# A minibinder interface on Nocardia PqqD

The target was coenzyme PQQ synthesis protein D (PqqD) from Nocardia, a small peptide chaperone of pyrroloquinoline quinone biosynthesis. The site comprised an exposed strand edge, the adjoining sheet face and loops, and part of a neighbouring helical surface.

Target sequence: MSALTENLTAVVALRPHAVARVTNAGLTMLFDRAKGVMYELNESASTVVGLLAQEPRSLQDIIDALYSEFDGPQEEIAADIQAFIDEFATAGLLTVDAP

Starting minibinder, 94 residues: SKKEIKNKIDEIIELIVEKYRGKEGNEIYEIFPGYAHFFLGLLFMMLDEIEENENPVEEVQKLLKILIEEFKKYGDSKEIMKKMKELEKLLESQ

Predicted structure:
Amino acid sequence: MSALTENLTAVVALRPHAVARVTNAGLTMLFDRAKGVMYELNESASTVVGLLAQEPRSLQDIIDALYSEFDGPQEEIAADIQAFIDEFATAGLLTVDAP
Amino acid sequence: SKKEIKNKIDEIIELIVEKYRGKEGNEIYEIFPGYAHFFLGLLFMMLDEIEENENPVEEVQKLLKILIEEFKKYGDSKEIMKKMKELEKLLESQ
């Protein structure tokens, strides 16, 4: 996990080549147009990408949105999403930048 | 109509997702196999044409022909092929 994804003020954004579409089931399909890789996201990752599709968001804002929408243990929710963001930033689908 | 075409494309997407879901990935996301990426990418391009063009039918037909040919090589579902053929007929009636 990068040091930036541990910084809750960091700003997360979708890269332009990361194309999101919501399916009829309500989950998000994320297509990496640069690599030709398609992902199906679970409910929490779908929420994250849905927020980012609107505009860049701080990591804290993303985590807060998940706390309000999902009932699981908050520490687990935050850890899972920070790991997801770090993994997809490493894959080149997201950017994570200091404010 | 564009709505009927879009609904059929969405139906095909859902069938492909259901067929190939769970091949690789983790609890947060799944990664489709290489040939399914291609199928889904073509279907996304068809949706883009429908949303972006006043007259999308000809370009959607071209994309669908490519999809059908590739699905014949690498796909393994008669139901999905049947739905692709239904879309082909719907487009011809436009």

In the starting design, a short binder strand and its flanking loops paired with the target backbone at M38, E40 and N42. The binder's first helix lay near target N24 and M29, and its second ran past target M38 and R21. All structures and outcomes here came from prediction, and none from an assay. Each design was made from the running best and compared with it.

## The helices and the paired strand

Given G to I at position 41, the binder was predicted to bind about as well as before. This second-helix glycine had only grazed target F31 and M38, whereas isoleucine packed against F31. Binder F32 and H37 lost some contact with target M38, which may have offset the added packing. The change was not kept.

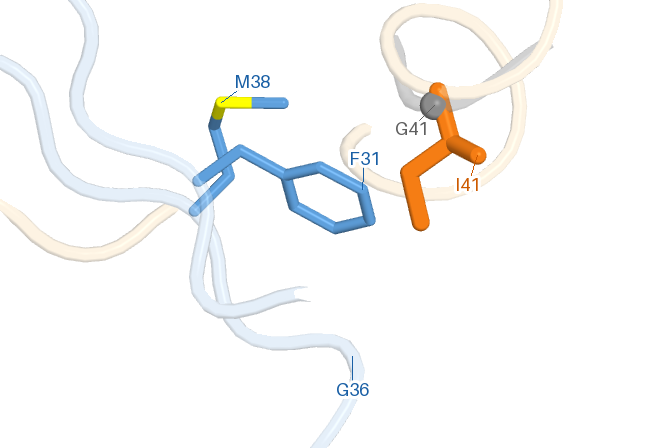
G to I at position 41, with the old side chain in gray, the new one in orange and target F31, G36 and M38 in blue. The close-ups each come from a single predicted structure, whose polar contacts are dashed; the description keeps to bonds found in a majority of the models.

V to I at position 17 left an about equally good binder in the prediction. Both side chains reached from the first helix to target M29, and the extra carbon found no new partner. The starting design remained the running best.

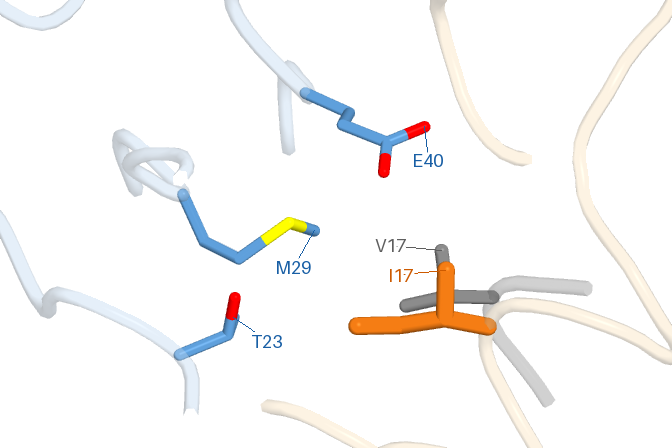
V to I at position 17, with target T23, M29 and E40.

With R to W at position 21 and H to I at position 37, the binder's hold was expected to loosen. Binder R21, in a loop, had formed a salt bridge with target E40, while H37, in the second helix, had rested on target G36, V37 and M38. Tryptophan cannot supply that charge, but the complex could not be modelled reliably and neither change could be singled out.

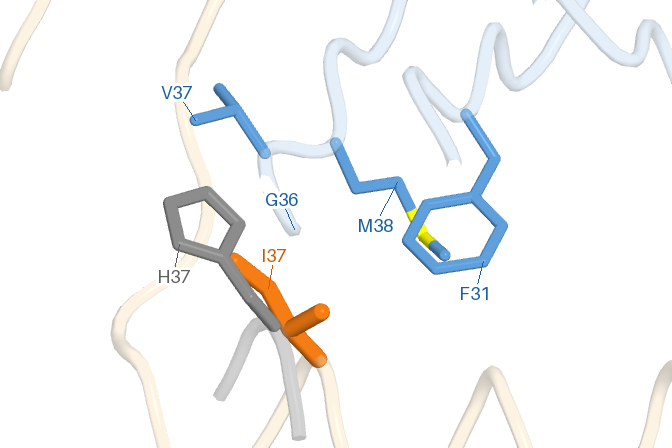
H to I at position 37, with target F31, G36, V37 and M38.

Predicted affinity after Y to F at position 29 and L to R at position 40 was reduced. On the binder strand, Y29 had packed among target Y39, L41, E87 and F88 and hydrogen-bonded to E87, and binder L40 had lain against target M38. No dependable structure emerged. The missing hydroxyl, the new charge beside methionine, or both could have been responsible.

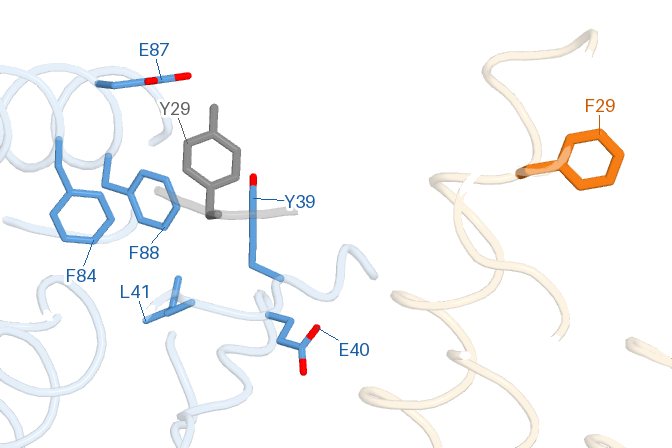
Y to F at position 29, overlaid on the earlier design's pose, with target Y39, L41, F84, E87 and F88.

When the binder was given V to I at position 17 and E to I at position 30, it was predicted to bind far better. Binder I17 kept the contact with target M29. On the strand, E30 had shared a backbone hydrogen bond with target E40, bringing two negative side chains close together; isoleucine kept the bond without the charge. Since the change at position 17 had been neutral alone, relief of this repulsion was the likely cause. Both changes were carried forward.

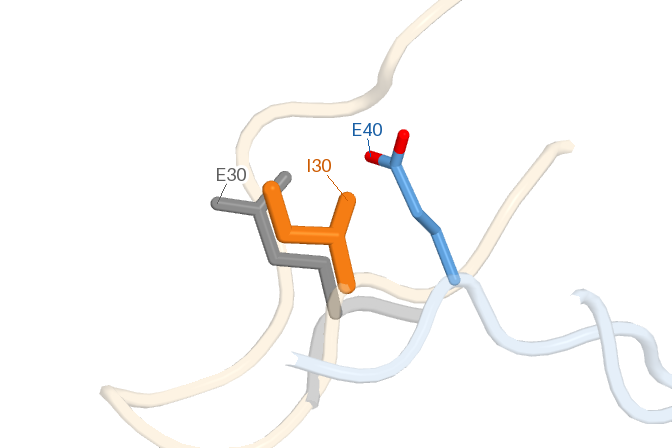
E to I at position 30, beside target E40.

## Along target M38, Y39 and E40

R to H at position 21 left a much weaker binder in the prediction. A hydrogen bond replaced the salt bridge to target E40, and binder F44 shifted from target F31 to M29 and M38. Histidine is shorter than arginine and mostly neutral, so it probably complemented the carboxylate less well.

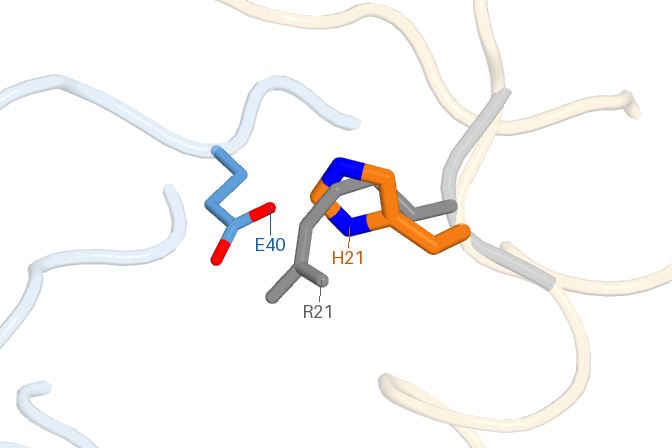
R to H at position 21, beside target E40.

With Y to M at position 29 in place, the modelled hold loosened. Methionine still lay against target Y39, E87 and F88 but lacked the hydrogen bond to E87. Binder N26 picked up a bond to that glutamate, apparently too little to replace the tyrosine's rigid ring and hydroxyl.

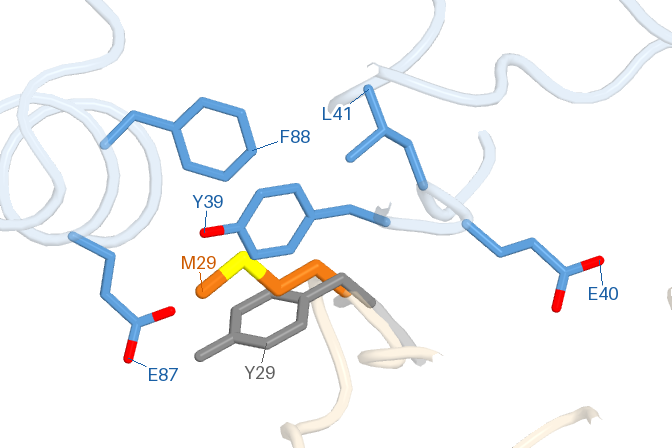
Y to M at position 29, with target Y39, L41, E87 and F88.

Computed affinity after H to D at position 37 was essentially unchanged. Histidine had touched target F31, G36 and M38; aspartate touched V37 and M38 and hydrogen-bonded to the M38 backbone, while binder F32 lost its own backbone bond there. Gains and losses seemed to balance, and the change was not kept.

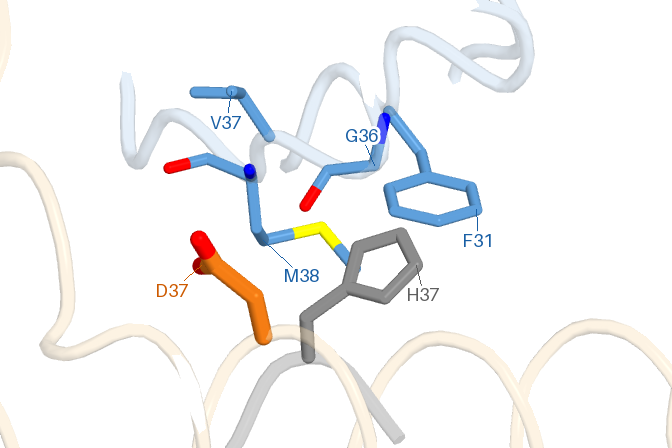
H to D at position 37, with target F31, G36, V37 and M38.

Given R to Y at position 21 and Y to L at position 29, the binder was expected to bind far worse. Its placement was too uncertain to assign contacts. The changes removed the groups that had formed the salt bridge to target E40 and the hydrogen bond to target E87, so both plausibly contributed.

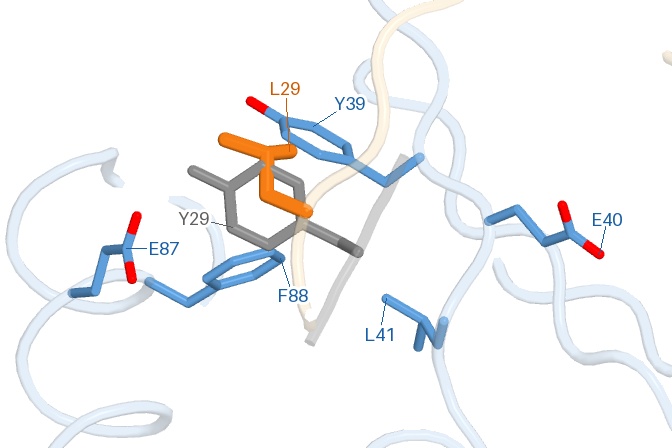
Y to L at position 29, with target Y39, L41, E87 and F88.

F to K at position 32 with A to I at position 36 left a far weaker predicted binder. F32, just past the binder strand, had covered target M29, M38 and E40, whereas A36, in the second helix, had made no consistent contact. Lysine may have suited the methionines poorly, or isoleucine may have crowded its neighbours, but there was no trustworthy structure to distinguish these possibilities.

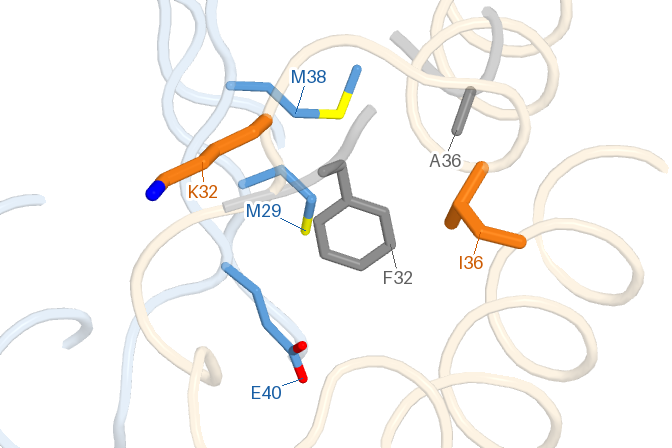
F to K at position 32 and A to I at position 36, with target M29, M38 and E40.

With F to H at position 32, the predicted hold tightened. Histidine preserved the packing against target M29 and M38 and the backbone bond to M38, and added a hydrogen bond to target E40. A flat ring with polar nitrogens probably suited this boundary between methionines and a carboxylate. This design became the running best.

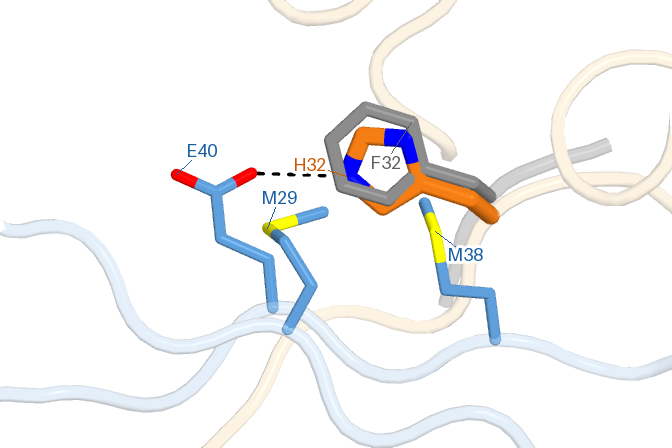
F to H at position 32, with target M29, M38 and E40.

Predicted affinity after Y to E at position 29 was greatly reduced. Tyrosine had sat among target Y39, L41, E87 and F88, and the new design could not be placed with confidence. Glutamate presumably gave up the aromatic packing while bringing a like charge toward target E87.

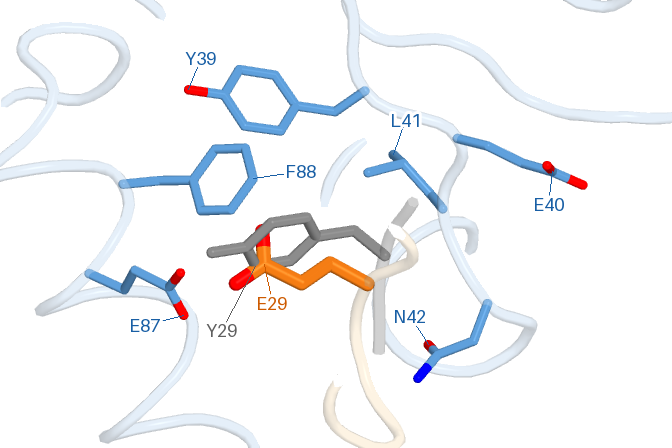
Y to E at position 29, with target Y39, L41, E87 and F88.

## The loop before the strand and the flanking helices

When the binder was given N to R at position 26 and F to V at position 44, it was predicted to bind much worse. Loop residue N26 had only brushed target E87, while F44, in the second helix, had leaned on target R21 and F31. Valine may have been too small to reach them, although the bound arrangement was uncertain and the changes were not tested separately.

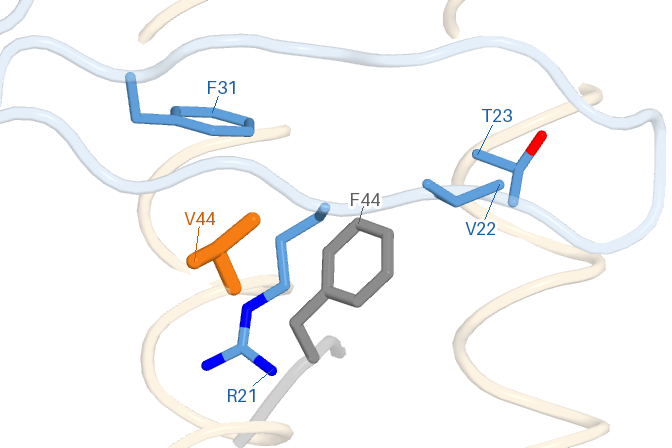
F to V at position 44, with target R21, V22, T23 and F31.

I to T at position 28 with H to A at position 37 left a stronger binder in the prediction. Threonine kept the loop's backbone bond to target N42 and its contact with F84, while alanine retained only M38 among histidine's target partners. Binder F44 gained packing against target M29 and M38, and binder E14 bonded to the target N24 backbone. The helices may have settled more favorably, but neither change could be credited alone. Both were carried forward.

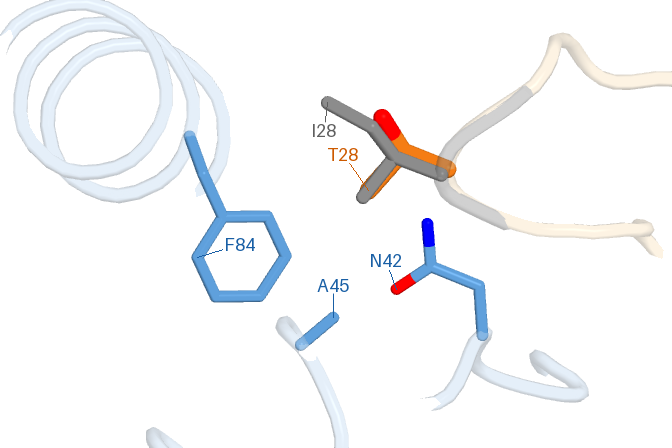
I to T at position 28, with target N42, A45 and F84.

With D to N at position 10 present, the modelled hold stayed about the same. In the first helix, aspartate had scarcely reached target N24, and asparagine rested against it. The closer contact brought no evident benefit, and the change was not kept.

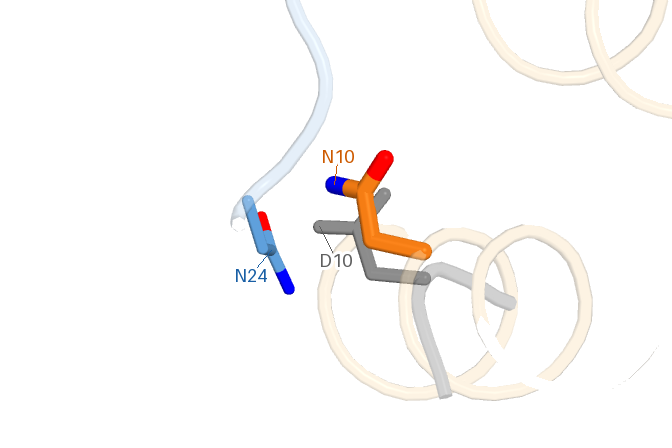
D to N at position 10, beside target N24.

Computed affinity after E to L at position 14 and D to E at position 48 was about unchanged. Leucine exchanged the first helix's hydrogen bond to the target N24 backbone for packing against target T23 and A25. In the second helix, the salt bridge from position 48 moved from target R21 to R33. These may have been even trades, and the running best stood.

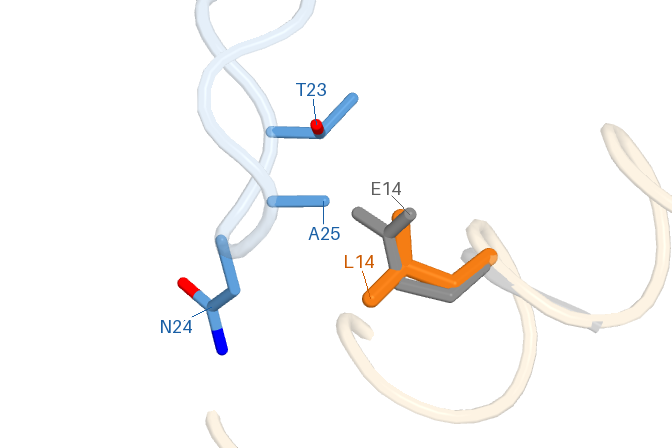
E to L at position 14, with target T23, N24 and A25.

Given T to Y at position 28, the binder was expected to bind much as before. Tyrosine spread across target Y39, L41, F84, E87 and F88 and hydrogen-bonded to E87, while backbone pairing with target N42 passed to binder E27. Much of this surface had already been served by binder Y29, which may explain the lack of gain. Threonine was retained.

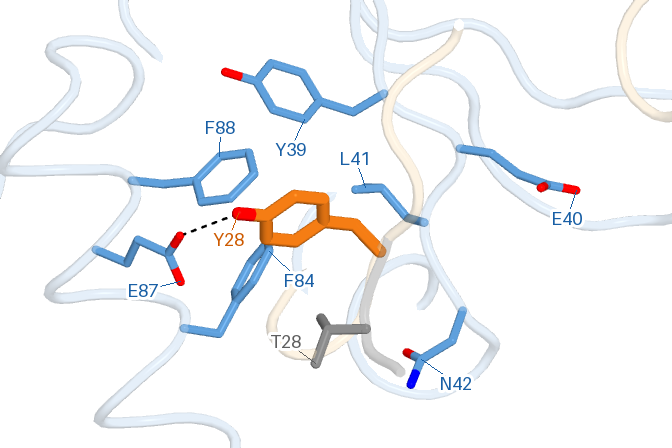
T to Y at position 28, with target Y39, L41, N42, F84, E87 and F88.

E to H at position 14 left a weaker predicted binder. The hydrogen bond to the target N24 backbone disappeared, and histidine found no lasting contact. Unlike leucine at this position, it offered no packing in exchange, which probably accounted for the decline.

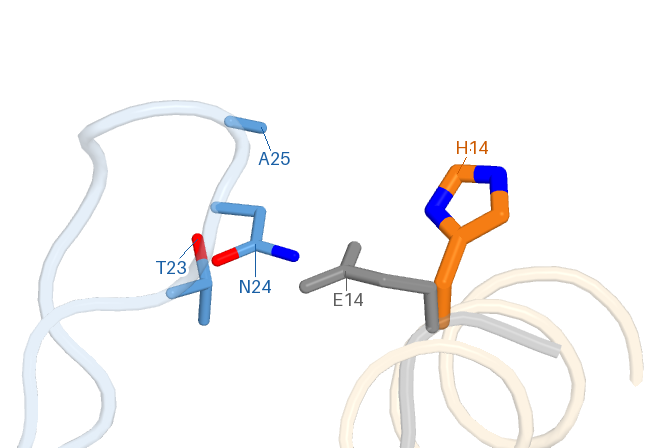
E to H at position 14, with target T23, N24 and A25.

With N to H at position 26, the computed hold loosened. Both residues only skimmed target E87, so their own contacts did not explain the result. Binder T28 lost its contact with target F84, possibly reflecting a shift of the loop.

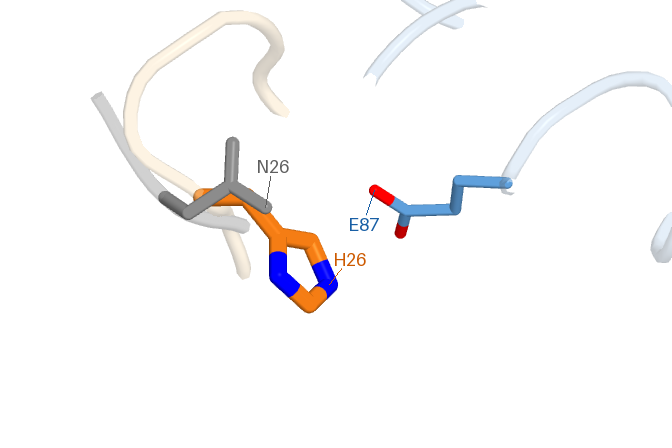
N to H at position 26, beside target E87.

## The whole interface

The best design overall carried V to I at position 17, I to T at position 28, E to I at position 30, F to H at position 32 and H to A at position 37. Its interface was modelled with confidence, and it was predicted to bind far better than the starting design.

Final sequence: SKKEIKNKIDEIIELIIEKYRGKEGNETYIIHPGYAAFFLGLLFMMLDEIEENENPVEEVQKLLKILIEEFKKYGDSKEIMKKMKELEKLLESQ

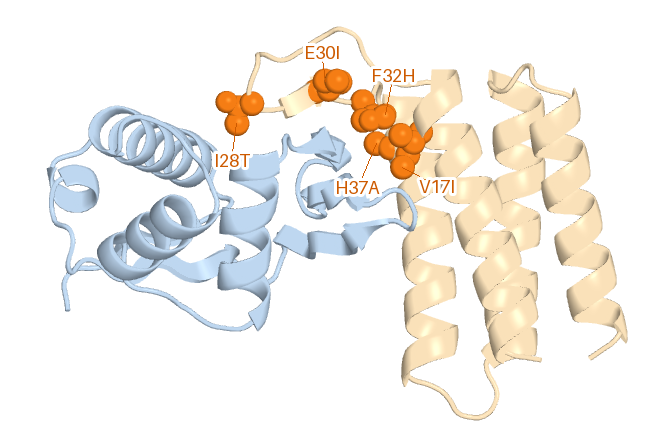
The final complex, with the target in pale blue, the binder in pale orange and the side chains that differ from the start as orange spheres.

The predictions favored a binder whose backbone at positions 28, 30 and 32 paired with target N42, E40 and M38, and whose side chains accommodated the charge of target E40. That meant arginine at binder position 21, an uncharged residue such as isoleucine at 30, and a hydrogen-bonding ring such as histidine at 32. At position 29 they favored tyrosine, which both packed among target Y39, L41 and F88 and bonded to E87.

Around this core, the favored design covered target M29 and M38 with nonpolar side chains at binder positions 17, 40 and 44, and met target R21 with acidic ones at 48 and 51, although these preferences were less directly tested. Position 14 appeared to need some contact with the loop around target N24, whether polar or nonpolar. Positions 10, 28, 37 and 41 each tolerated more than one side chain, and added contact alone did not ensure a gain. The predictions argued against a negative charge at position 30, loss of the arginine at 21 or the tyrosine at 29, and histidine at 14 or 26.